Shaping a nanobody against Immunity protein 8

The nanobody covers a patch of strands and neighbouring loops on Immunity protein 8, a bacterial protein. This surface mixes acidic side chains with glycines, which leave the backbone exposed.

Target sequence: MNKLDIKGIDFGSENLEIYTPEVSGNFCVWLNLTIGLENIDGGHLFQVGICTTSWLEHQTLAKDFYIPRHMIIVNGFDYKLIKSTIDEIISSAERPTWEQSLQVLCRFFSWEYEDYQS

Starting nanobody: QVQLVESGGGLVQAGGSLRLSCAASGSTLRLVNAGWYRQAPGKQREVVATSGSNGGINYADSVKGRFTISRDNDKNTVDLQMNNLKPEDTADYYCRALLRDSSHYYYNYWGQGTQVTVSS

This is the structural model for those sequences.
């Protein structure tokens, strides 16, 4: 089993630790995740959406449906909860090879080089 | 191994100015995102200012209008101009950067910090 390591989390120019959404129960924000192998410096860039149930409800009122991809649905912005949830997903994606781990990671997170394959 | 090197800290009187600089020393990596953070004695580390590759800039409320973050992608530097300094700005200041190599592999680094002391 190759152990995975999260090298960093951010969302563009925002800092997650002090981020307060404009509407605490109604947002969808996209995080950048740098994920690679434990004990090897660096990683690949992934994205995941952090979205509230109210935000999703507003989308379906506009279009009758919404097909979420690469999203974690939450009740509000709690960085510690979001971080622990991402860590659990990453741990669950550990496999004997990076390529096998990548296939699992791409079920949850949008990978930078996946755009035209998905 | 890439190191972030901070400079420009020191002792300054209230109302004064300092310019902090952070450089990705000895690196062919390109600056993607960067920011300045600070930690005062007995407090948790907090964000001061951040700069994204697309030009997005954010400031902590406590420094808006007084501090300006800027970056130079050719020099791989990110600077923090601090004006109208107050005693409550006294802290260790840390640079953080997301860097990218030519193969689109990404690296997150912290600097070792530079001390800023603002006297009354």
């Amino acid at each position: 089993m190759n152990k995975l390591d999260i090298k960093g989390i951010d969302f563009g120019s925002e800092n997650l630790e002090i981020y307060t959404p404009e509407v605490s129960g109604n947002f969808c924000v996209w995080l950048n995740l740098t994920i690679g192998l434990e004990n090897i410096d660096g990683g690949h860039l992934f994205q995941v959406g952090i979205c509230t149930t109210s935000w999703l409800e507003h989308q379906t009122l506009a279009k009758d449906f919404y097909i979420p991809r690469h999203m974690i649905i939450v009740n509000g912005f709690d960085y510690k909860l979001i971080k622990s949830t991402i860590d659990e997903i990453i741990s669950s994606a550990e496999r004997p090879t990076w390529e096998q781990s990548l296939q699992v990671l791409c079920r949850f997170f949008s990978w930078e080089y996946e755009d035209y394959q998905s | 191994q890439v190191q972030l090197v901070e400079s420009g800290g020191g002792l300054v009187q209230a109302g004064g100015s300092l310019r902090l600089s952070c450089a990705a020393s000895g690196s062919t990596l390109r600056l993607v995102n960067a920011g300045w953070y600070r930690q005062a004695p007995g407090k948790q580390r907090e964000v001061v200012a951040t700069s994204g590759s697309n030009g997005g800039i954010n400031y902590a409320d406590s420094v808006k209008g007084r501090f300006t973050i800027s970056r130079d992608n050719d020099k791989n530097t990110v600077d923090l101009q601090m004006n109208n300094l107050k005693p409550e700005d006294t802290a260790d200041y840390y640079c953080r950067a997301l860097l990218r190599d030519s193969s689109h592999y990404y690296y997150n680094y912290w600097g070792q910090g530079t001390q800023v002391t603002v006297s009354s």

Residues are numbered sequentially along each chain, not by an antibody scheme. All structures and effects on binding described here come from computation rather than experiment.

At the outset, the binder's CDR3 lies across target residues Asp41 to Leu45 and reaches Glu112 and Tyr113. CDR1 hydrogen-bonds to the target's Asp10, and CDR2 to its Ser13 and Glu14.

1. The net result of N108D and Y109K, both in CDR3, is improved predicted binding. Binder Lys109 forms a salt bridge with target Asp41, where the tyrosine packed and hydrogen-bonded. Binder Asp108 rests on target Gly8, giving up the asparagine's contacts with Lys7 and Thr34. The charge pair is a plausible source of the gain, but the two changes cannot be separated. Both are carried forward.

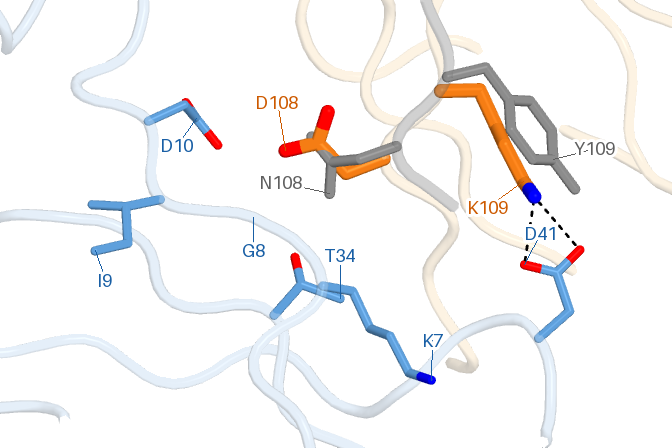
N108D and Y109K near target Lys7, Gly8, Thr34 and Asp41, with old side chains gray, new ones orange and target residues blue. Here and below, any dashes link polar atoms that lie close in one sampled model; the text goes by what most predictions agree on, which may be fewer bonds.

2. G52F, in CDR2, is predicted to impair binding. The glycine only grazes target Ser13, whereas the ring lies against Gly12, Ser13 and Glu14. Binder Thr50 loses its packing on Ser13, however, so in this setting the new contact may come at the expense of an existing one.

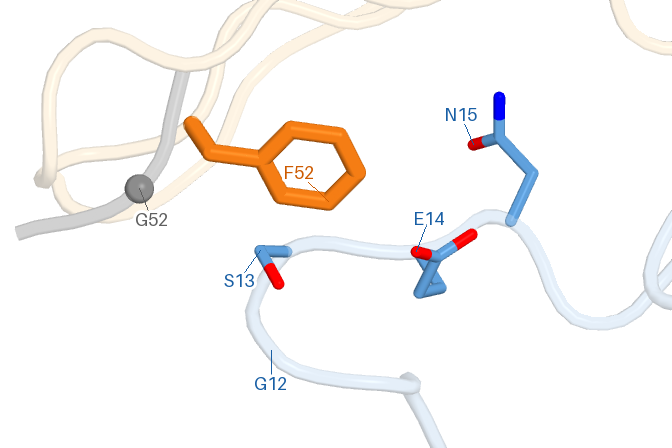
G52F beside target Gly12, Ser13 and Glu14.

3. The Y106K mutant looks like a large setback in the model, which finds no reliable pose for it. Binder Tyr106 pairs its backbone with target Gly43, packs against Leu45 and Glu112, and hydrogen-bonds to Glu112. Lysine could in principle pair with that glutamate, so the ring's shape probably matters more than opposite charge.

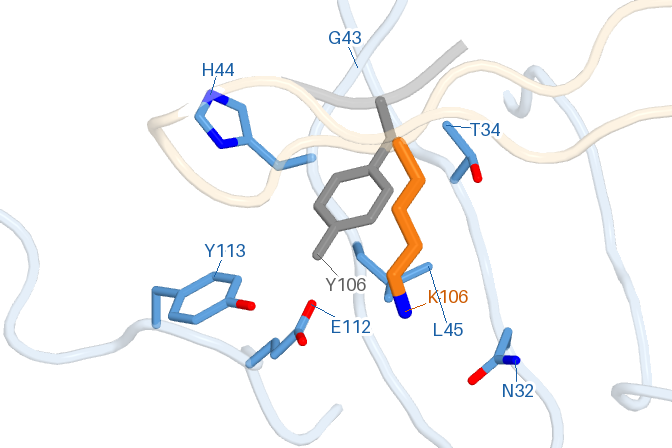
Y106K laid onto the earlier design's pose, near target Gly43, Leu45 and Glu112.

4. For Y107N, the computation gives weaker binding. The binder's tyrosine covers target Asp41 and Gly42, which the shorter asparagine hardly reaches. A new hydrogen bond from binder Tyr105 to the backbone of target Gly43 apparently does not make up for that.

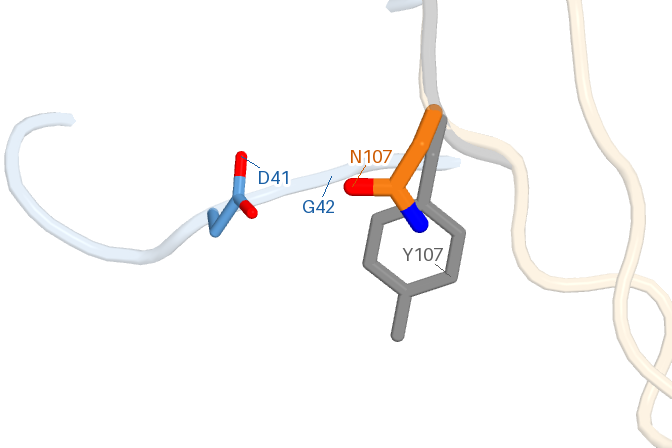
Y107N beside target Asp41 and Gly42.

5. R100K has essentially no effect on predicted binding. In CDR3, the arginine merely brushes target Tyr113, while the lysine forms a salt bridge with Glu112. An exposed ion pair may gain little over contact with water. Arg100 stays.

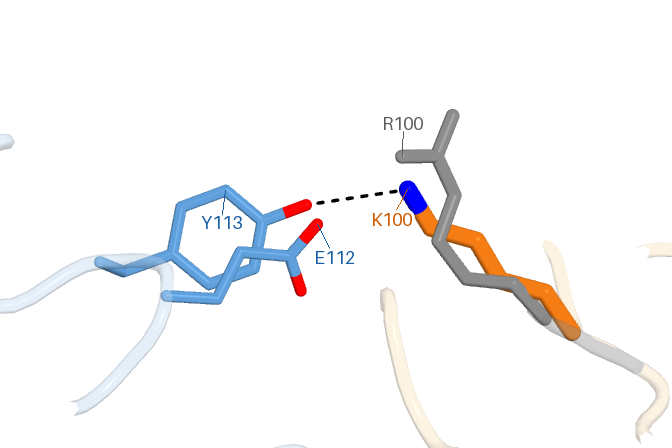
R100K near target Glu112 and Tyr113.

6. By the model's reckoning, the G35K variant is a stronger binder than the best design so far. This CDR1 glycine has no lasting contact, but lysine forms a salt bridge with target Asp10 and a hydrogen bond to the Gly12 backbone. Binder Asn33 loses its bond to Asp10, while binder Arg96 gains packing and a salt bridge there, and the backbone of binder Val2 bonds to target Asp41. Positive charge seems to suit this acidic spot, and Lys35 is kept.

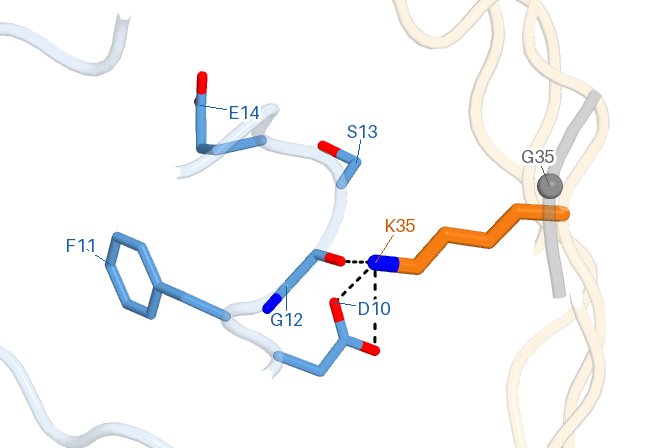
G35K beside target Asp10 and Gly12.

7. Taken together, Y105D and Y107K give much poorer predicted binding, and no dependable pose. The binder loses the ring lying on target Gly42, Gly43 and His44, along with the one on Asp41 and Gly42. Charged side chains are likely poor covers for exposed backbone, though either change could be responsible.

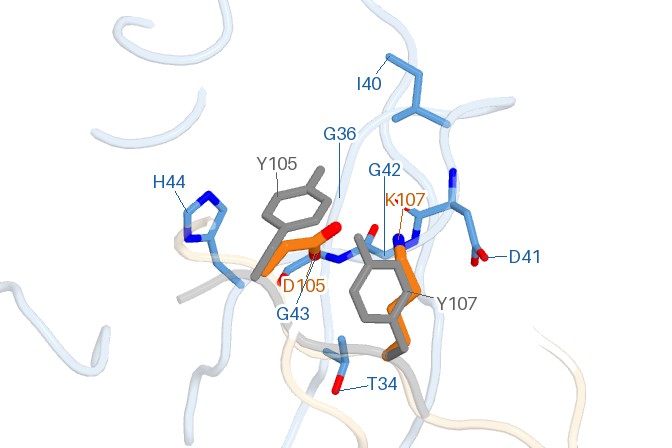
Y105D and Y107K laid onto the earlier design's pose, along target Asp41 to His44.

8. The pair Y105S and Y106Q is expected to impair binding severely. The model cannot place this binder with confidence. Two rings that span target Gly42 to Leu45 give way to smaller polar groups. Since step 3 shows that replacing binder Tyr106 alone can do this much harm, the serine need not be at fault.

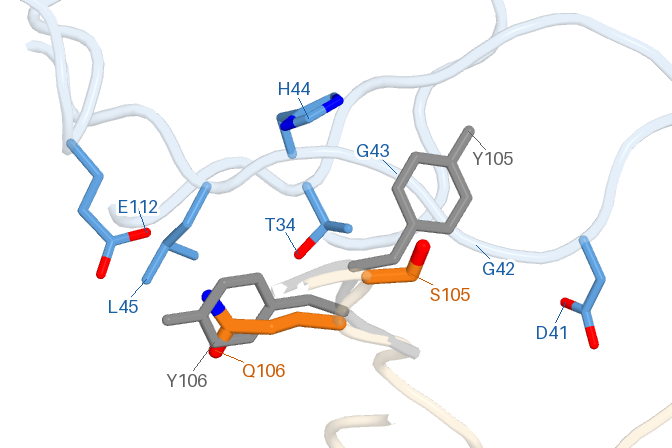
Y105S and Y106Q laid onto the earlier design's pose, near target Gly42 to Leu45 and Glu112.

9. The K35G and S53A double mutant looks like a step backward in the prediction. Removing the binder's lysine removes its bonds to target Asp10 and Gly12, and binder Arg96 stops packing on Asp10. Position 53, in CDR2, makes no stable contact as either residue. Read alongside step 6, this points to the missing lysine.

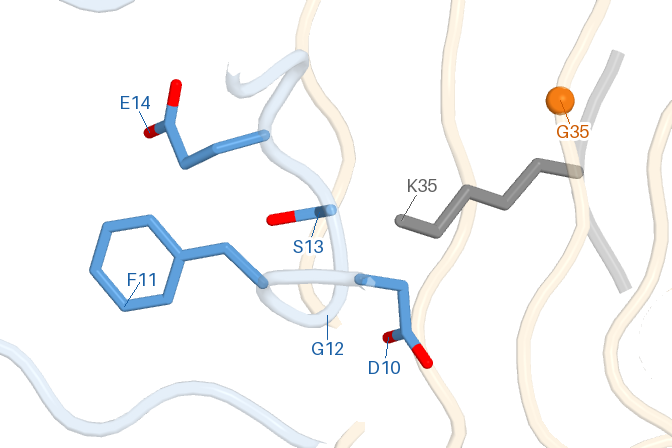
K35G near target Asp10 and Gly12.

10. Computed binding for Y107T is far weaker. Threonine scarcely meets target Asp41 and Gly42, and the pose shifts. Binder His104 and Tyr105 find new hydrogen bonds, but binder Val2, Lys35 and Arg45 lose theirs to target Asp41, Gly12 and Asn15, respectively. The ring at 107 may therefore help seat the whole nanobody.

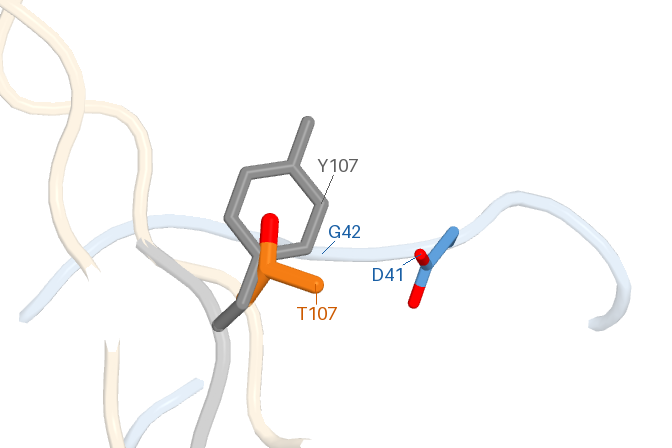
Y107T beside target Asp41 and Gly42.

11. D108N with K109Y weakens predicted binding. This reverses step 1: the binder's salt bridge to target Asp41 reverts to a hydrogen bond and packing, and Asn108 sits only loosely by target Lys7, Gly8 and Thr34. The pose moves, gaining some hydrogen bonds but losing the same three as in step 10. The result supports the charged pair without dividing the credit.

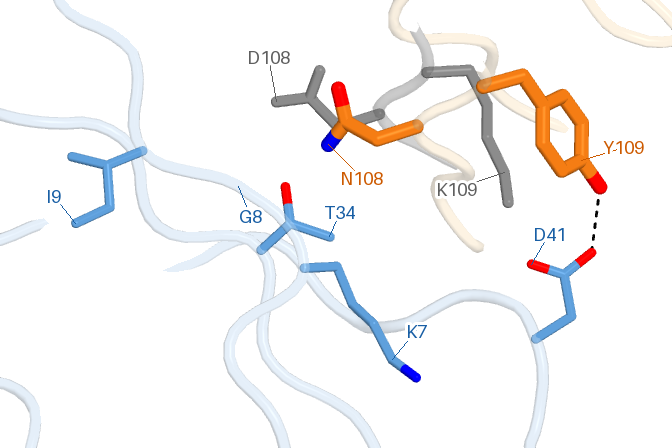
D108N and K109Y near target Lys7, Gly8, Thr34 and Asp41.

12. The model rates the Y105N variant about as good a binder as the best design so far. Asparagine makes only glancing contact with target Gly43 and His44, losing most of the tyrosine's packing. This ring thus appears more dispensable than its two neighbours, although the change is not adopted.

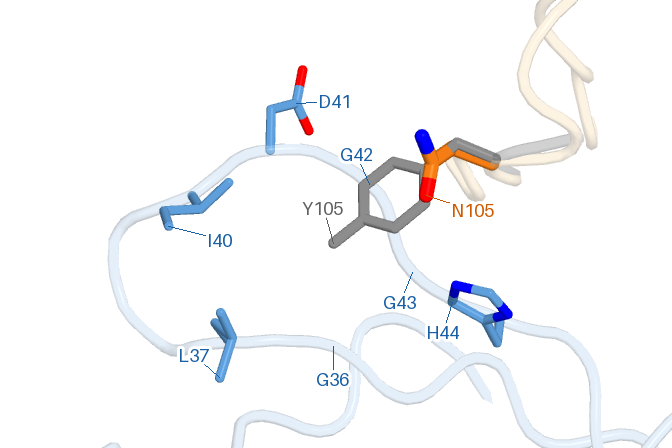
Y105N beside target Gly42, Gly43 and His44.

13. The verdict on Y107N, now in a binder carrying Lys35, is much poorer predicted binding. The ring on target Asp41 and Gly42 is again removed, and this time no trustworthy pose emerges. The contacts do not explain why the penalty exceeds that in step 4.

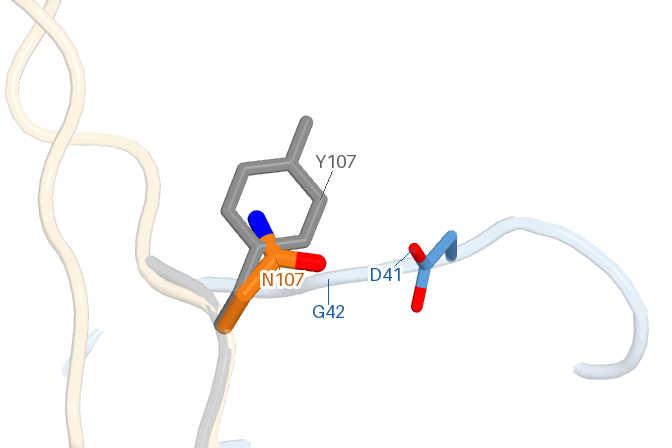
Y107N near target Asp41 and Gly42.

14. Y107D is predicted to impair binding sharply, leaving the pose uncertain. Aspartate would bring a negative charge close to target Asp41. Repulsion may contribute, but neutral replacements also fare badly, so loss of the binder's ring is the simpler explanation.

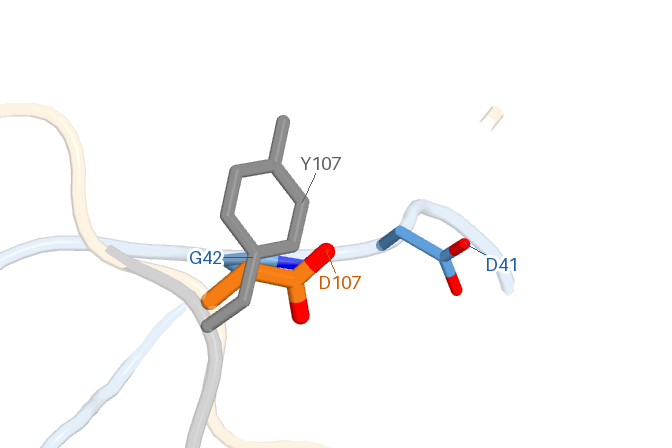
Y107D next to target Asp41 and Gly42.

15. The mutant combining K35T and Y106S looks far worse in the computation, with no settled pose. It removes both the binder's lysine at target Asp10 and its ring at Leu45 and Glu112. Earlier steps suggest that each loss is costly, but their shares here are unknown.

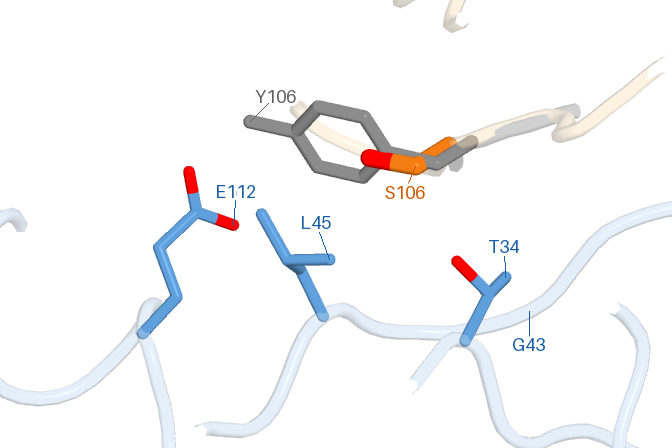
Y106S near target Gly43, Leu45 and Glu112.

16. For Y105M, the computation gives tighter binding. Methionine lies along target Gly42, Gly43 and His44, just as the tyrosine does. A flexible, nonpolar chain may follow this backbone more closely than a rigid ring, though the unchanged contacts leave that unproven. Met105 is carried forward.

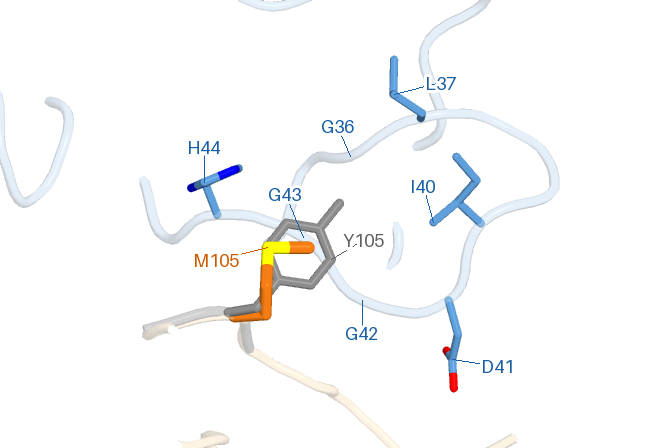
Y105M along target Gly42, Gly43 and His44.

17. D108H lowers predicted affinity. The binder's aspartate packs on target Gly8, whereas histidine only skims Lys7, Gly8, Asp10 and Thr34. The pose shifts, binder Lys35 loses its bonds to target Asp10 and Gly12, and binder Val2 loses its bond to Asp41. The bulkier side chain probably fits poorly against this strand.

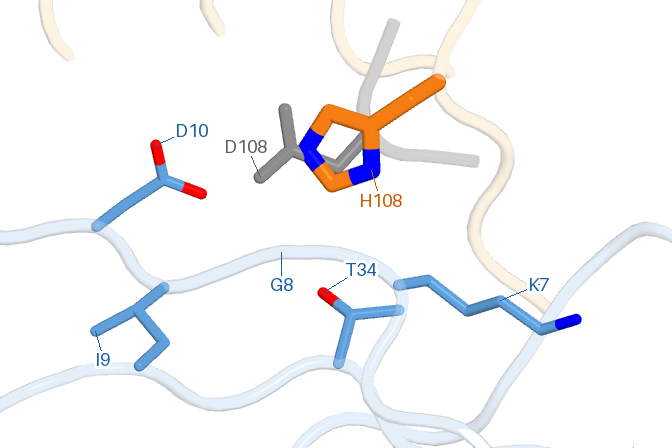
D108H near target Lys7, Gly8, Asp10 and Thr34.

18. By the model's estimate, G52F now makes a stronger binder than the best design so far. Where glycine has no persistent contact, the ring packs on target Gly12 and Ser13. Binder Lys35 gains packing on Ser13, and binder Thr50 keeps its own, unlike in step 2. Lys35 and Met105 have both arrived since then, and the lysine, which touches the same loop, more likely explains the reversal. Phe52 is kept.

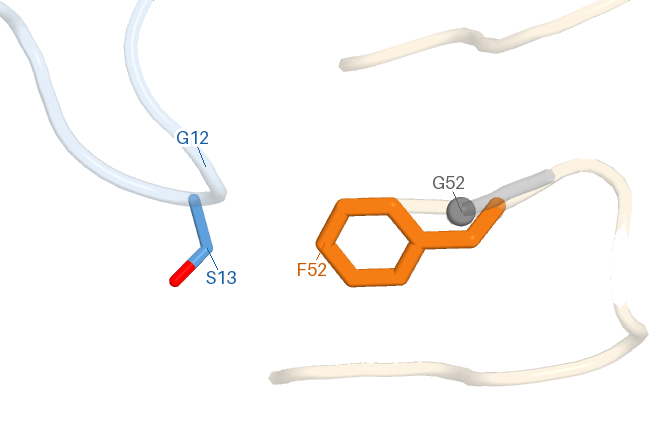
G52F beside target Gly12 and Ser13.

The best design overall carries G35K, G52F, Y105M, N108D and Y109K. It has a confidently modelled interface and is predicted to bind far better than the starting nanobody.

Final nanobody: QVQLVESGGGLVQAGGSLRLSCAASGSTLRLVNAKWYRQAPGKQREVVATSFSNGGINYADSVKGRFTISRDNDKNTVDLQMNNLKPEDTADYYCRALLRDSSHMYYDKWGQGTQVTVSS

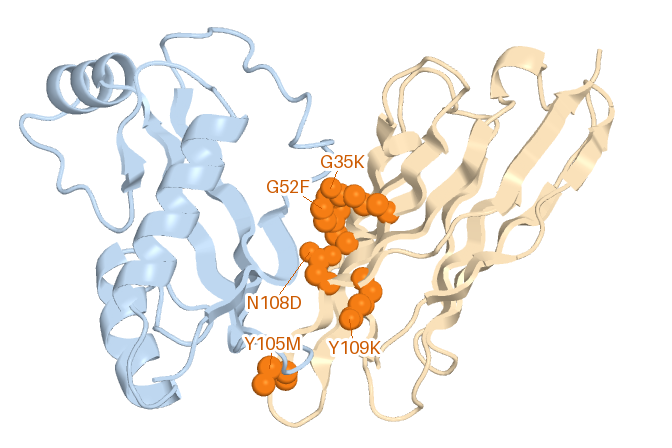
The whole final complex, with the target pale blue, the binder pale orange and side chains that differ from the start as orange spheres.

Against this target, the predictions favor a core of two binder tyrosines: Tyr106 on the target's Gly43, Leu45 and Glu112, and Tyr107 on its Asp41 and Gly42. Next to them, binder position 105 does best with methionine, though tyrosine and asparagine are tolerated. The predictions also favor positive charge facing the target's aspartates, with Lys35 and Arg96 at Asp10, and Lys109 at Asp41 in company with a compact Asp108 on target Gly8. Phenylalanine at binder position 52 suits the target's Gly12 and Ser13, but helps only in the design that already has Lys35 and Met105.

The changes to avoid are small, polar or charged replacements for Tyr106 and Tyr107, loss of Lys35, and histidine at 108. An added salt bridge is no guarantee of better predicted binding, as binder position 100 shows.